# Mutating a minibinder against a CopC domain-containing protein

The starting design was a 74-residue minibinder that lay across the strands and loops of a CopC domain-containing protein from Hyphomicrobiaceae. All structures and binding effects here were computed rather than measured, and they may be mistaken.

Target sequence: MFIRTLALVMFCLFIGTSHAYAHAKMSKSSPAQGASVKAGLSEIQLGFSKPVRVMLVKVKNTDGKADVRAEFKPSKVFKTKFPFTVTPLAVGAHVVNWTSIAKDGHVMEGELLFKVVE

Starting binder sequence: GVEVEVEVDDPDVEIEVIAVIEEGDETEVLIRLTNFKGNNEVKVTVPKDYEMNVTARQQGDKLYLLLFLKKKDQ

Computed backbone of the complex, before any changes:
Amino acid sequence: MFIRTLALVMFCLFIGTSHAYAHAKMSKSSPAQGASVKAGLSEIQLGFSKPVRVMLVKVKNTDGKADVRAEFKPSKVFKTKFPFTVTPLAVGAHVVNWTSIAKDGHVMEGELLFKVVE
Amino acid sequence: GVEVEVEVDDPDVEIEVIAVIEEGDETEVLIRLTNFKGNNEVKVTVPKDYEMNVTARQQGDKLYLLLFLKKKDQ
Repeated sequence: MFIRTLALVMFCLFIGTSHAYAHAKMSKSSPAQGASVKAGLSEIQLGFSKPVRVMLVKVKNTDGKADVRAEFKPSKVFKTKFPFTVTPLAVGAHVVNWTSIAKDGHVMEGELLFKVVE
Repeated sequence: GVEVEVEVDDPDVEIEVIAVIEEGDETEVLIRLTNFKGNNEVKVTVPKDYEMNVTARQQGDKLYLLLFLKKKDQ
């Protein structure tokens, strides 16, 4: 009975498209990745090596002290630079978690890490 | 806004709405399913007065759904 081999043929059509998706990465940011900056920072910029759509940013003080609110509105426009406003950042370690979509539909997620000091 | 339901046949699959973008009469929704095994059944339900187009992309153990919703007129 060869009906089961027909299912295998259909399955093979979905193999092997991952090569183009790795090249749209975060390239520059403000604060820079791993940087220390002074307290009171109220603007963050994500930069990318190619045009993307940033769909979500989340900003967290990982020392747990203060909630951080970000003013970010995703749009349908592909860009390389994404500035957004945050509540002025308190002292401590911070992470920005971001989600983006490349023009080919590949979704990328990443982190920007920095410290806020006196 | 428009209500969308997403159901999966596996309780280990986590569902998260990543973004909702409303522009005019169109709504775009990005949804991430985590721990997706490729053979899971996914059901997306939208209100009857909306048209829906879906793009789905699996990346490892994640399934991303990009929904485009437009309210029907007439």

Binder I18, A19, I21 and L30 covered a largely nonpolar patch formed by target M55, L56, P74, T99 and I101. Around it, binder E16, E26, E28 and R32 made salt bridges with target K58, K76, R53 and E109, respectively. Binder R57, Q59 and Y64 held the target's stretch from D104 to E109.

Each step mutated one binder residue in the reference, meaning the best design up to that point.

## Step 1: Y64→N

Binder Y64, on strand 6, rested against target V107 and hydrogen-bonded to target E109. Predicted affinity for the Y64→N variant went down. Asparagine still touched V107, but the E109 bond disappeared, the binder shifted, and its Q59 lost a hydrogen bond to target H106. The shorter side chain probably could not reach both partners.

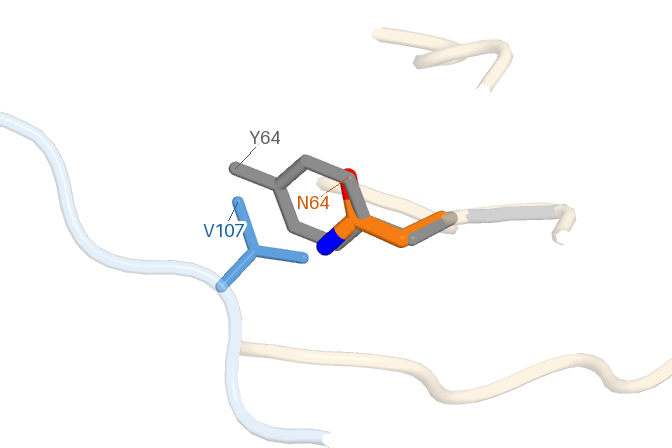
Y64→N near target V107, with the old side chain gray, the new one orange and target residues blue. Here and below, any dashes link polar atoms that lie close in one sampled model; a bond that most other predictions lack is treated as absent in the text.

## Step 2: I21→P

Binder I21, on strand 2, lay against target M55 and P74. With I21→P, modelled affinity fell. Proline made no lasting contact, and although binder A19 reached target P74 in the shifted pose, binder E23 and E26 let go of target K76. Proline lacks a backbone NH and may have distorted the strand.

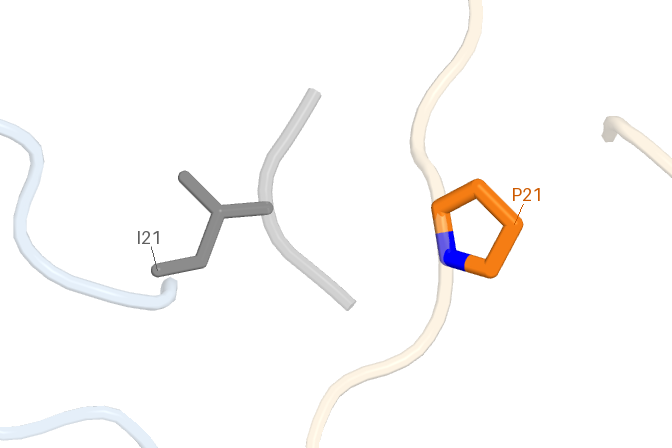
I21→P, with the old binder overlaid on the new pose.

## Step 3: E28→Y

Binder E28, on strand 3, formed a salt bridge with target R53. The E28→Y mutation severely compromised predicted affinity. No reliable binding arrangement emerged, possibly because a bulky ring fitted poorly beside R53.

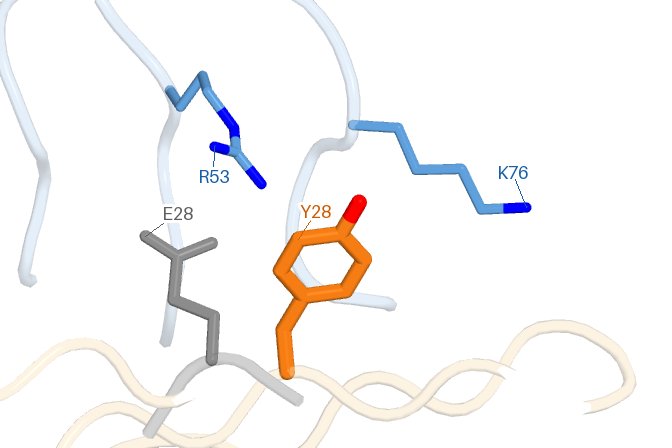
E28→Y with target R53 and K76.

## Step 4: E16→F

Binder E16, on strand 2, paired with target K58. The E16→F variant was predicted to bind about as strongly as the reference, which stayed unchanged. The pose moved and phenylalanine settled against target L56, so nonpolar contact may have offset the lost salt bridge.

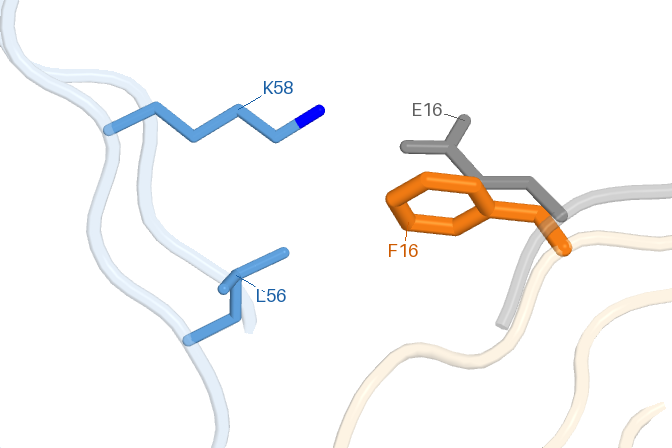
E16→F with target L56 and K58.

## Step 5: V42→W

Binder V42, on strand 4, had no persistent contact with the target. Predicted affinity for the V42→W variant went up, and it became the reference. The pose shifted, but tryptophan made no lasting contact either, leaving the gain unexplained by any direct interaction.

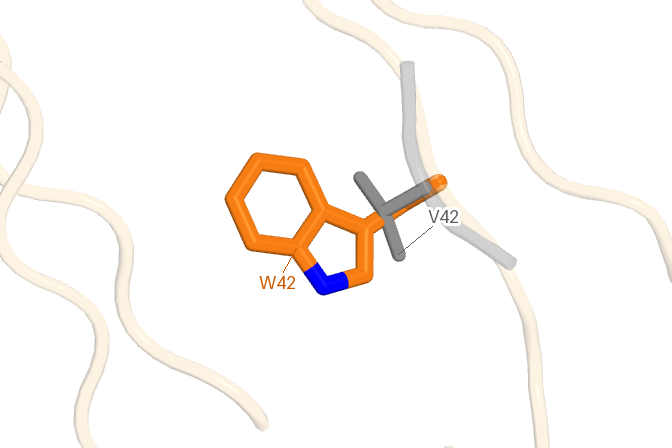
V42→W, with no target residue close enough to show.

## Step 6: E28→Q

In the new reference, binder E28 paired with target R53 and also touched target K76. After E28→Q, computed affinity held steady, and the mutation was not kept. Glutamine hydrogen-bonded to R53. As the pose adjusted, binder A19 gained target P74, while binder I21 traded target M55 for K76. A polar partner of glutamate's size apparently sufficed, even uncharged.

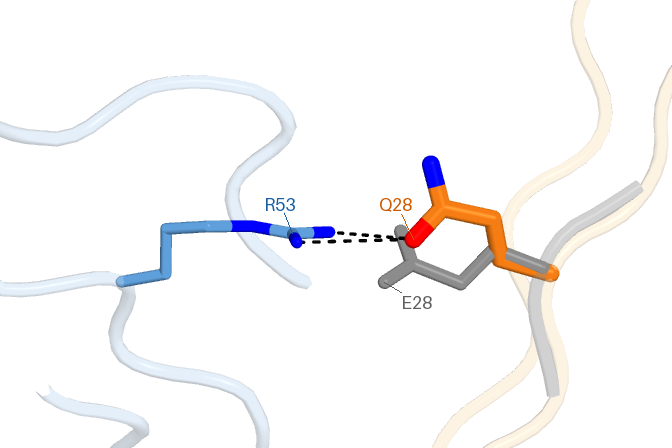
E28→Q beside target R53.

## Step 7: L30→F

Binder L30, on strand 3, sat against target M55 and I101. The L30→F mutation boosted predicted affinity and was carried forward. Phenylalanine kept these contacts and added target V107, although binder I21 slipped off M55 as the pose moved. Longer reach probably let it cover more of the hydrophobic patch.

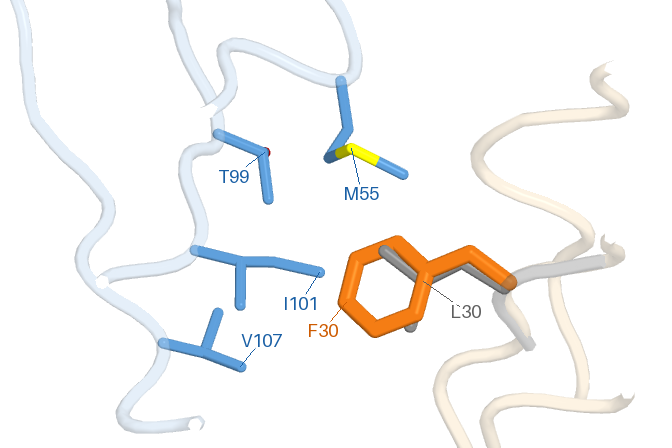
L30→F among target M55, T99, I101 and V107.

## Step 8: E28→K

Binder E28 still made its salt bridge with target R53. The E28→K variant was expected to bind far less strongly than the reference. Lysine put a positive charge near R53, and repulsion likely displaced the binder. Its I21 regained target M55 but left target S75, while its E23 and E26 lost target K76.

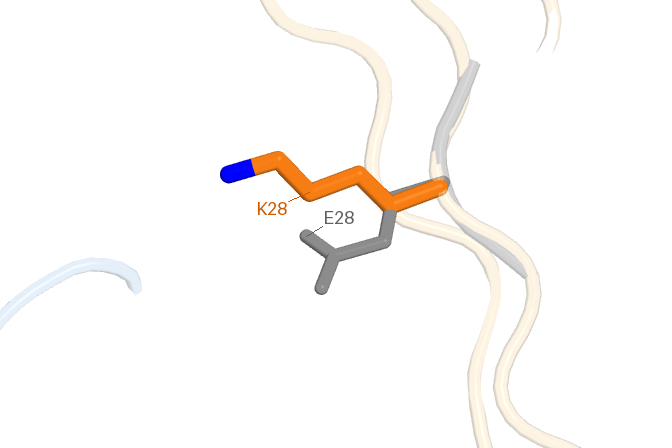
E28→K, with the old binder overlaid on the new pose.

## Step 9: V54→T

Binder V54, on strand 5, made no regular contact with the target. Predicted affinity for the V54→T variant dropped sharply, and its placement became uncertain. Interface contacts did not explain this, though replacing a methyl group with a hydroxyl might have disturbed the binder's own packing.

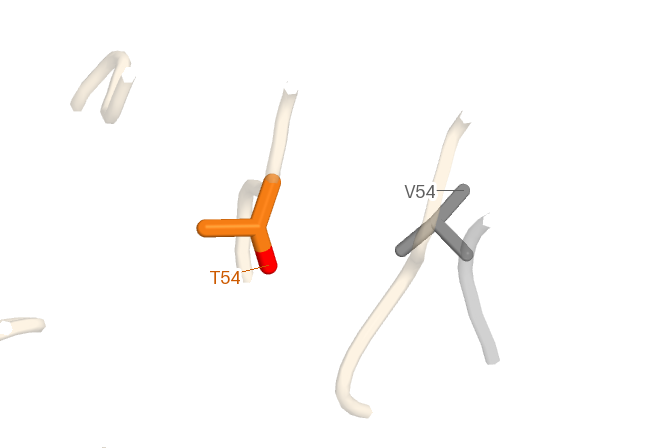
V54→T, with the variant overlaid on the reference pose.

## Step 10: E41→D

Binder E41 lay in a loop, without a consistent target partner. When E41→D shortened it, modelled affinity fell steeply. No dependable pose was found. The charge was unchanged, and the contacts offered no explanation.

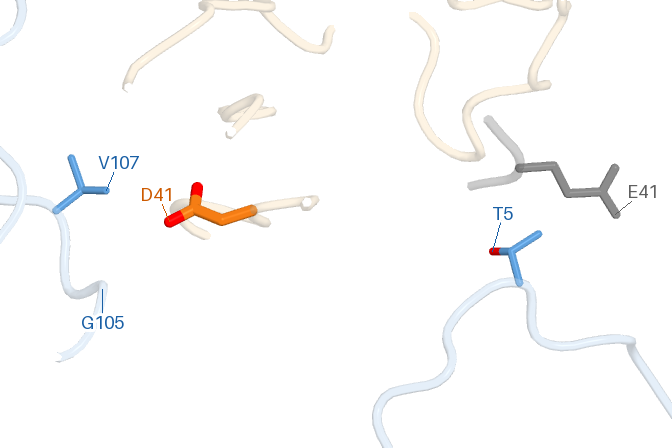
E41→D overlaid on the reference pose, with target T5, G105 and V107.

## Step 11: R57→F

Binder R57, on strand 5, lay along target G105 and H106. The R57→F mutation greatly weakened predicted affinity. Phenylalanine touched only G105, suggesting that a rigid ring could not follow this surface as the long, flexible arginine did.

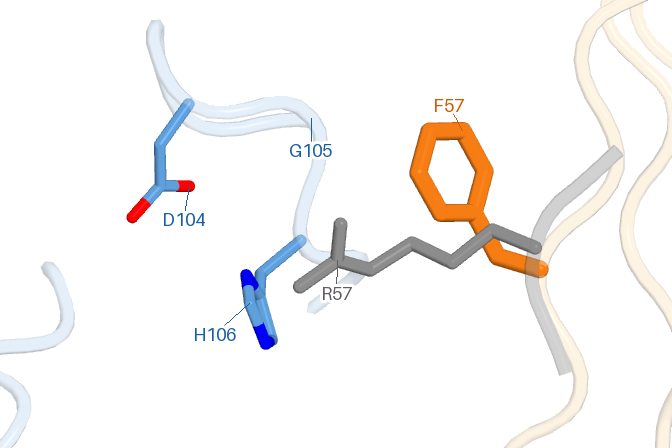
R57→F with target D104, G105 and H106.

## Step 12: R57→Q

Glutamine next replaced binder R57 at its contact with target G105 and H106. The R57→Q variant was predicted to bind much less strongly than the reference. Glutamine touched H106 and hydrogen-bonded to it and to the target's V107 backbone. However, the binder shifted, and its I18, I21 and E23 lost target T99, S75 and K76, respectively. The new bonds seemingly did not repay those losses.

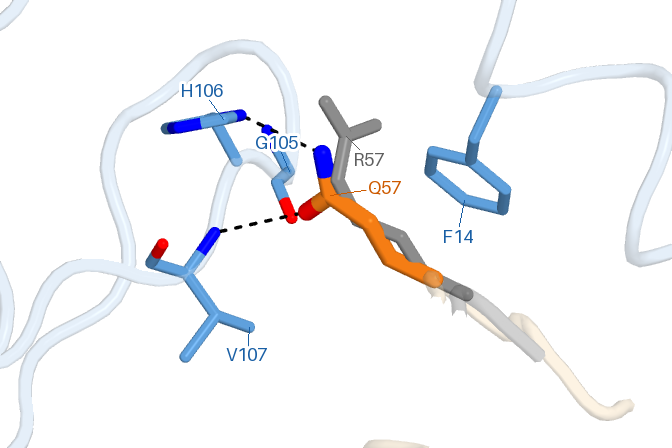
R57→Q with target F14, G105, H106 and V107.

## Step 13: R57→S

Serine was then tried in place of binder R57, the partner of target G105 and H106. Predicted affinity for the R57→S variant went far down. The model gave no trustworthy pose, and serine was probably too short to stand in for arginine.

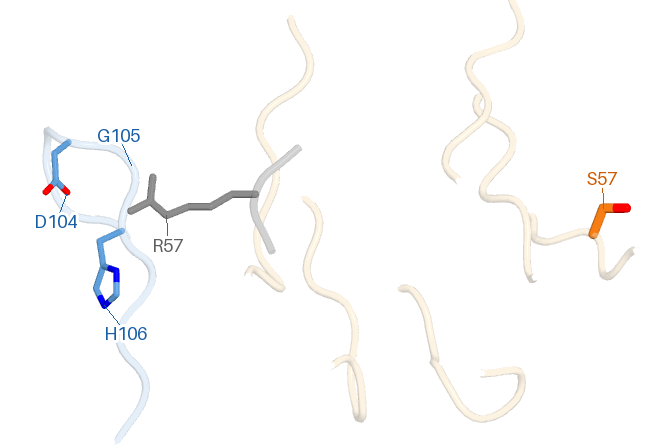
R57→S overlaid on the reference pose, with target D104, G105 and H106.

## Step 14: E16→R

Binder E16 remained paired with target K58. With E16→R, computed affinity fell heavily, and no clear binding arrangement remained. Since phenylalanine had been tolerated here, repulsion from K58 was a likelier cause than the missing salt bridge alone.

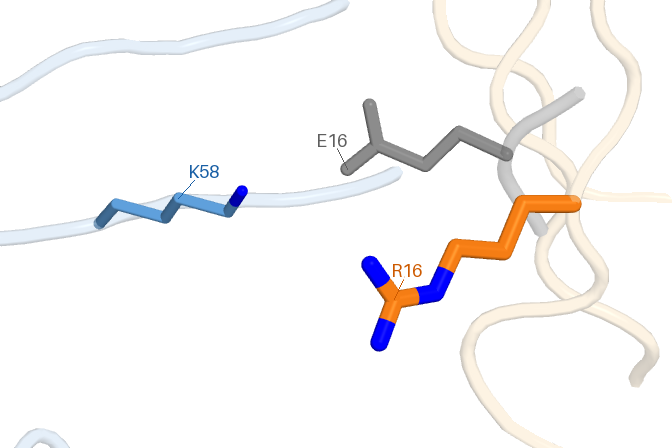
E16→R overlaid on the reference pose, with target K58.

## Step 15: F30→V

Binder F30 covered target M55, I101 and V107. The F30→V mutation badly compromised predicted affinity and left the pose unresolved. Valine is hydrophobic too, but was presumably too short to fill the space over this patch.

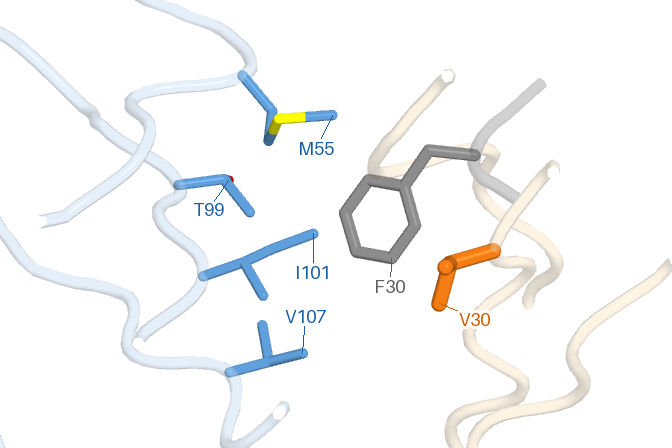
F30→V overlaid on the reference pose, with target M55, T99, I101 and V107.

## Step 16: Y64→V

Binder Y64 still bridged target V107 and E109. The Y64→V variant was expected to bind far more weakly than the reference, and it could not be placed reliably. Like asparagine, valine probably lacked the necessary reach, and it had no hydroxyl to offer E109.

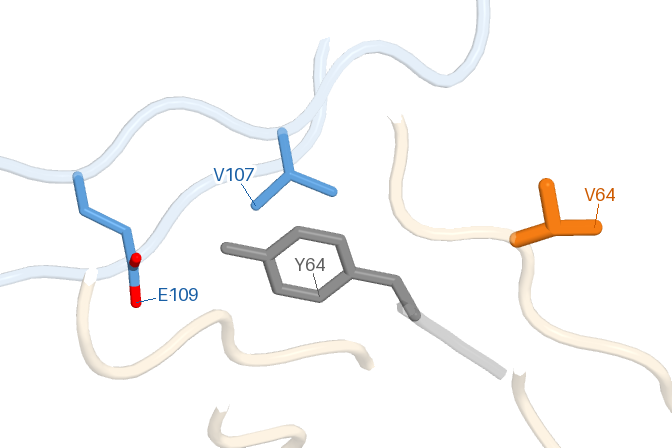
Y64→V overlaid on the reference pose, with target V107 and E109.

## Step 17: F30→M

Methionine replaced binder F30 against target M55, I101 and V107. Predicted affinity for the F30→M variant went up, making it the reference. It touched the same residues, so the contacts alone did not explain the gain. Its flexible chain may have fitted more snugly while keeping the reach that leucine and valine lacked.

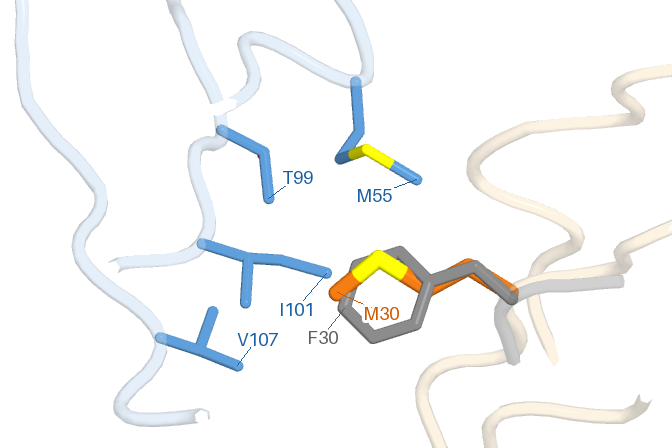
F30→M among target M55, T99, I101 and V107.

## Step 18: R57→H

In this reference, binder R57 lay along target G105 and H106 and hydrogen-bonded to the backbone of target D104 and G105. After R57→H, modelled affinity fell. Histidine kept only the packing against G105. Binder Y64 and L66 gained packing against target E109 and I101, respectively, but this apparently could not make up for arginine's reach and hydrogen bonds.

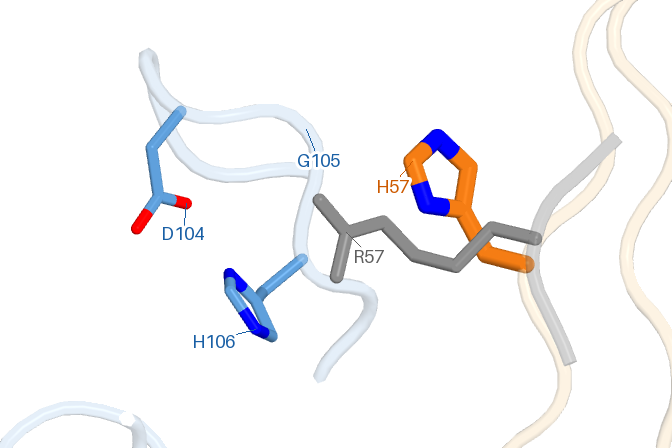
R57→H with target D104, G105 and H106.

## The resulting design

The best design came from step 17 and differed from the start by L30→M + V42→W. It was predicted to bind far more strongly than the starting binder, with a confidently modelled interface.

Final binder sequence: GVEVEVEVDDPDVEIEVIAVIEEGDETEVMIRLTNFKGNNEWKVTVPKDYEMNVTARQQGDKLYLLLFLKKKDQ

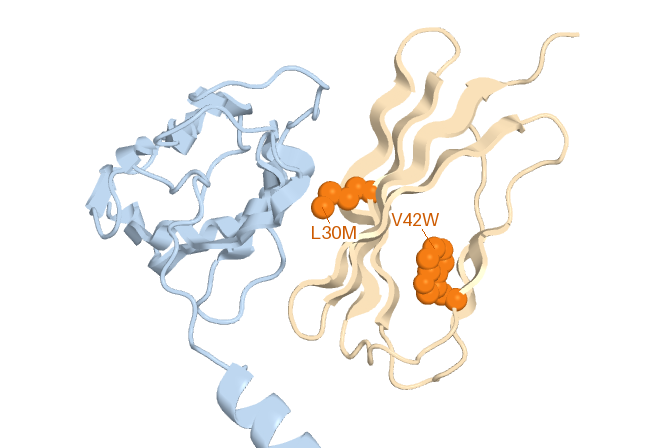
The final complex, with the target pale blue, the binder pale orange and the changed side chains as orange spheres.

## What this target wants from a binder

The predictions favored a long hydrophobic side chain at binder position 30, ideally methionine, over target M55, I101 and V107. Binder I18, A19 and I21 extended the packing across target L56, T99, M55 and P74. Binder R57 and Y64 outperformed every replacement tried, suggesting that the target's D104 to E109 stretch suits long side chains that both pack and hydrogen-bond.

Opposite the target's positive residues, the predictions allowed glutamate or glutamine at binder position 28, and glutamate or phenylalanine at 16. They disfavored positive charge at either site, tyrosine at 28, proline at 21, and short side chains at 30, 57 and 64. Away from direct contacts, they favored W42 and retaining E41 and V54 in the binder, for reasons the interface did not reveal.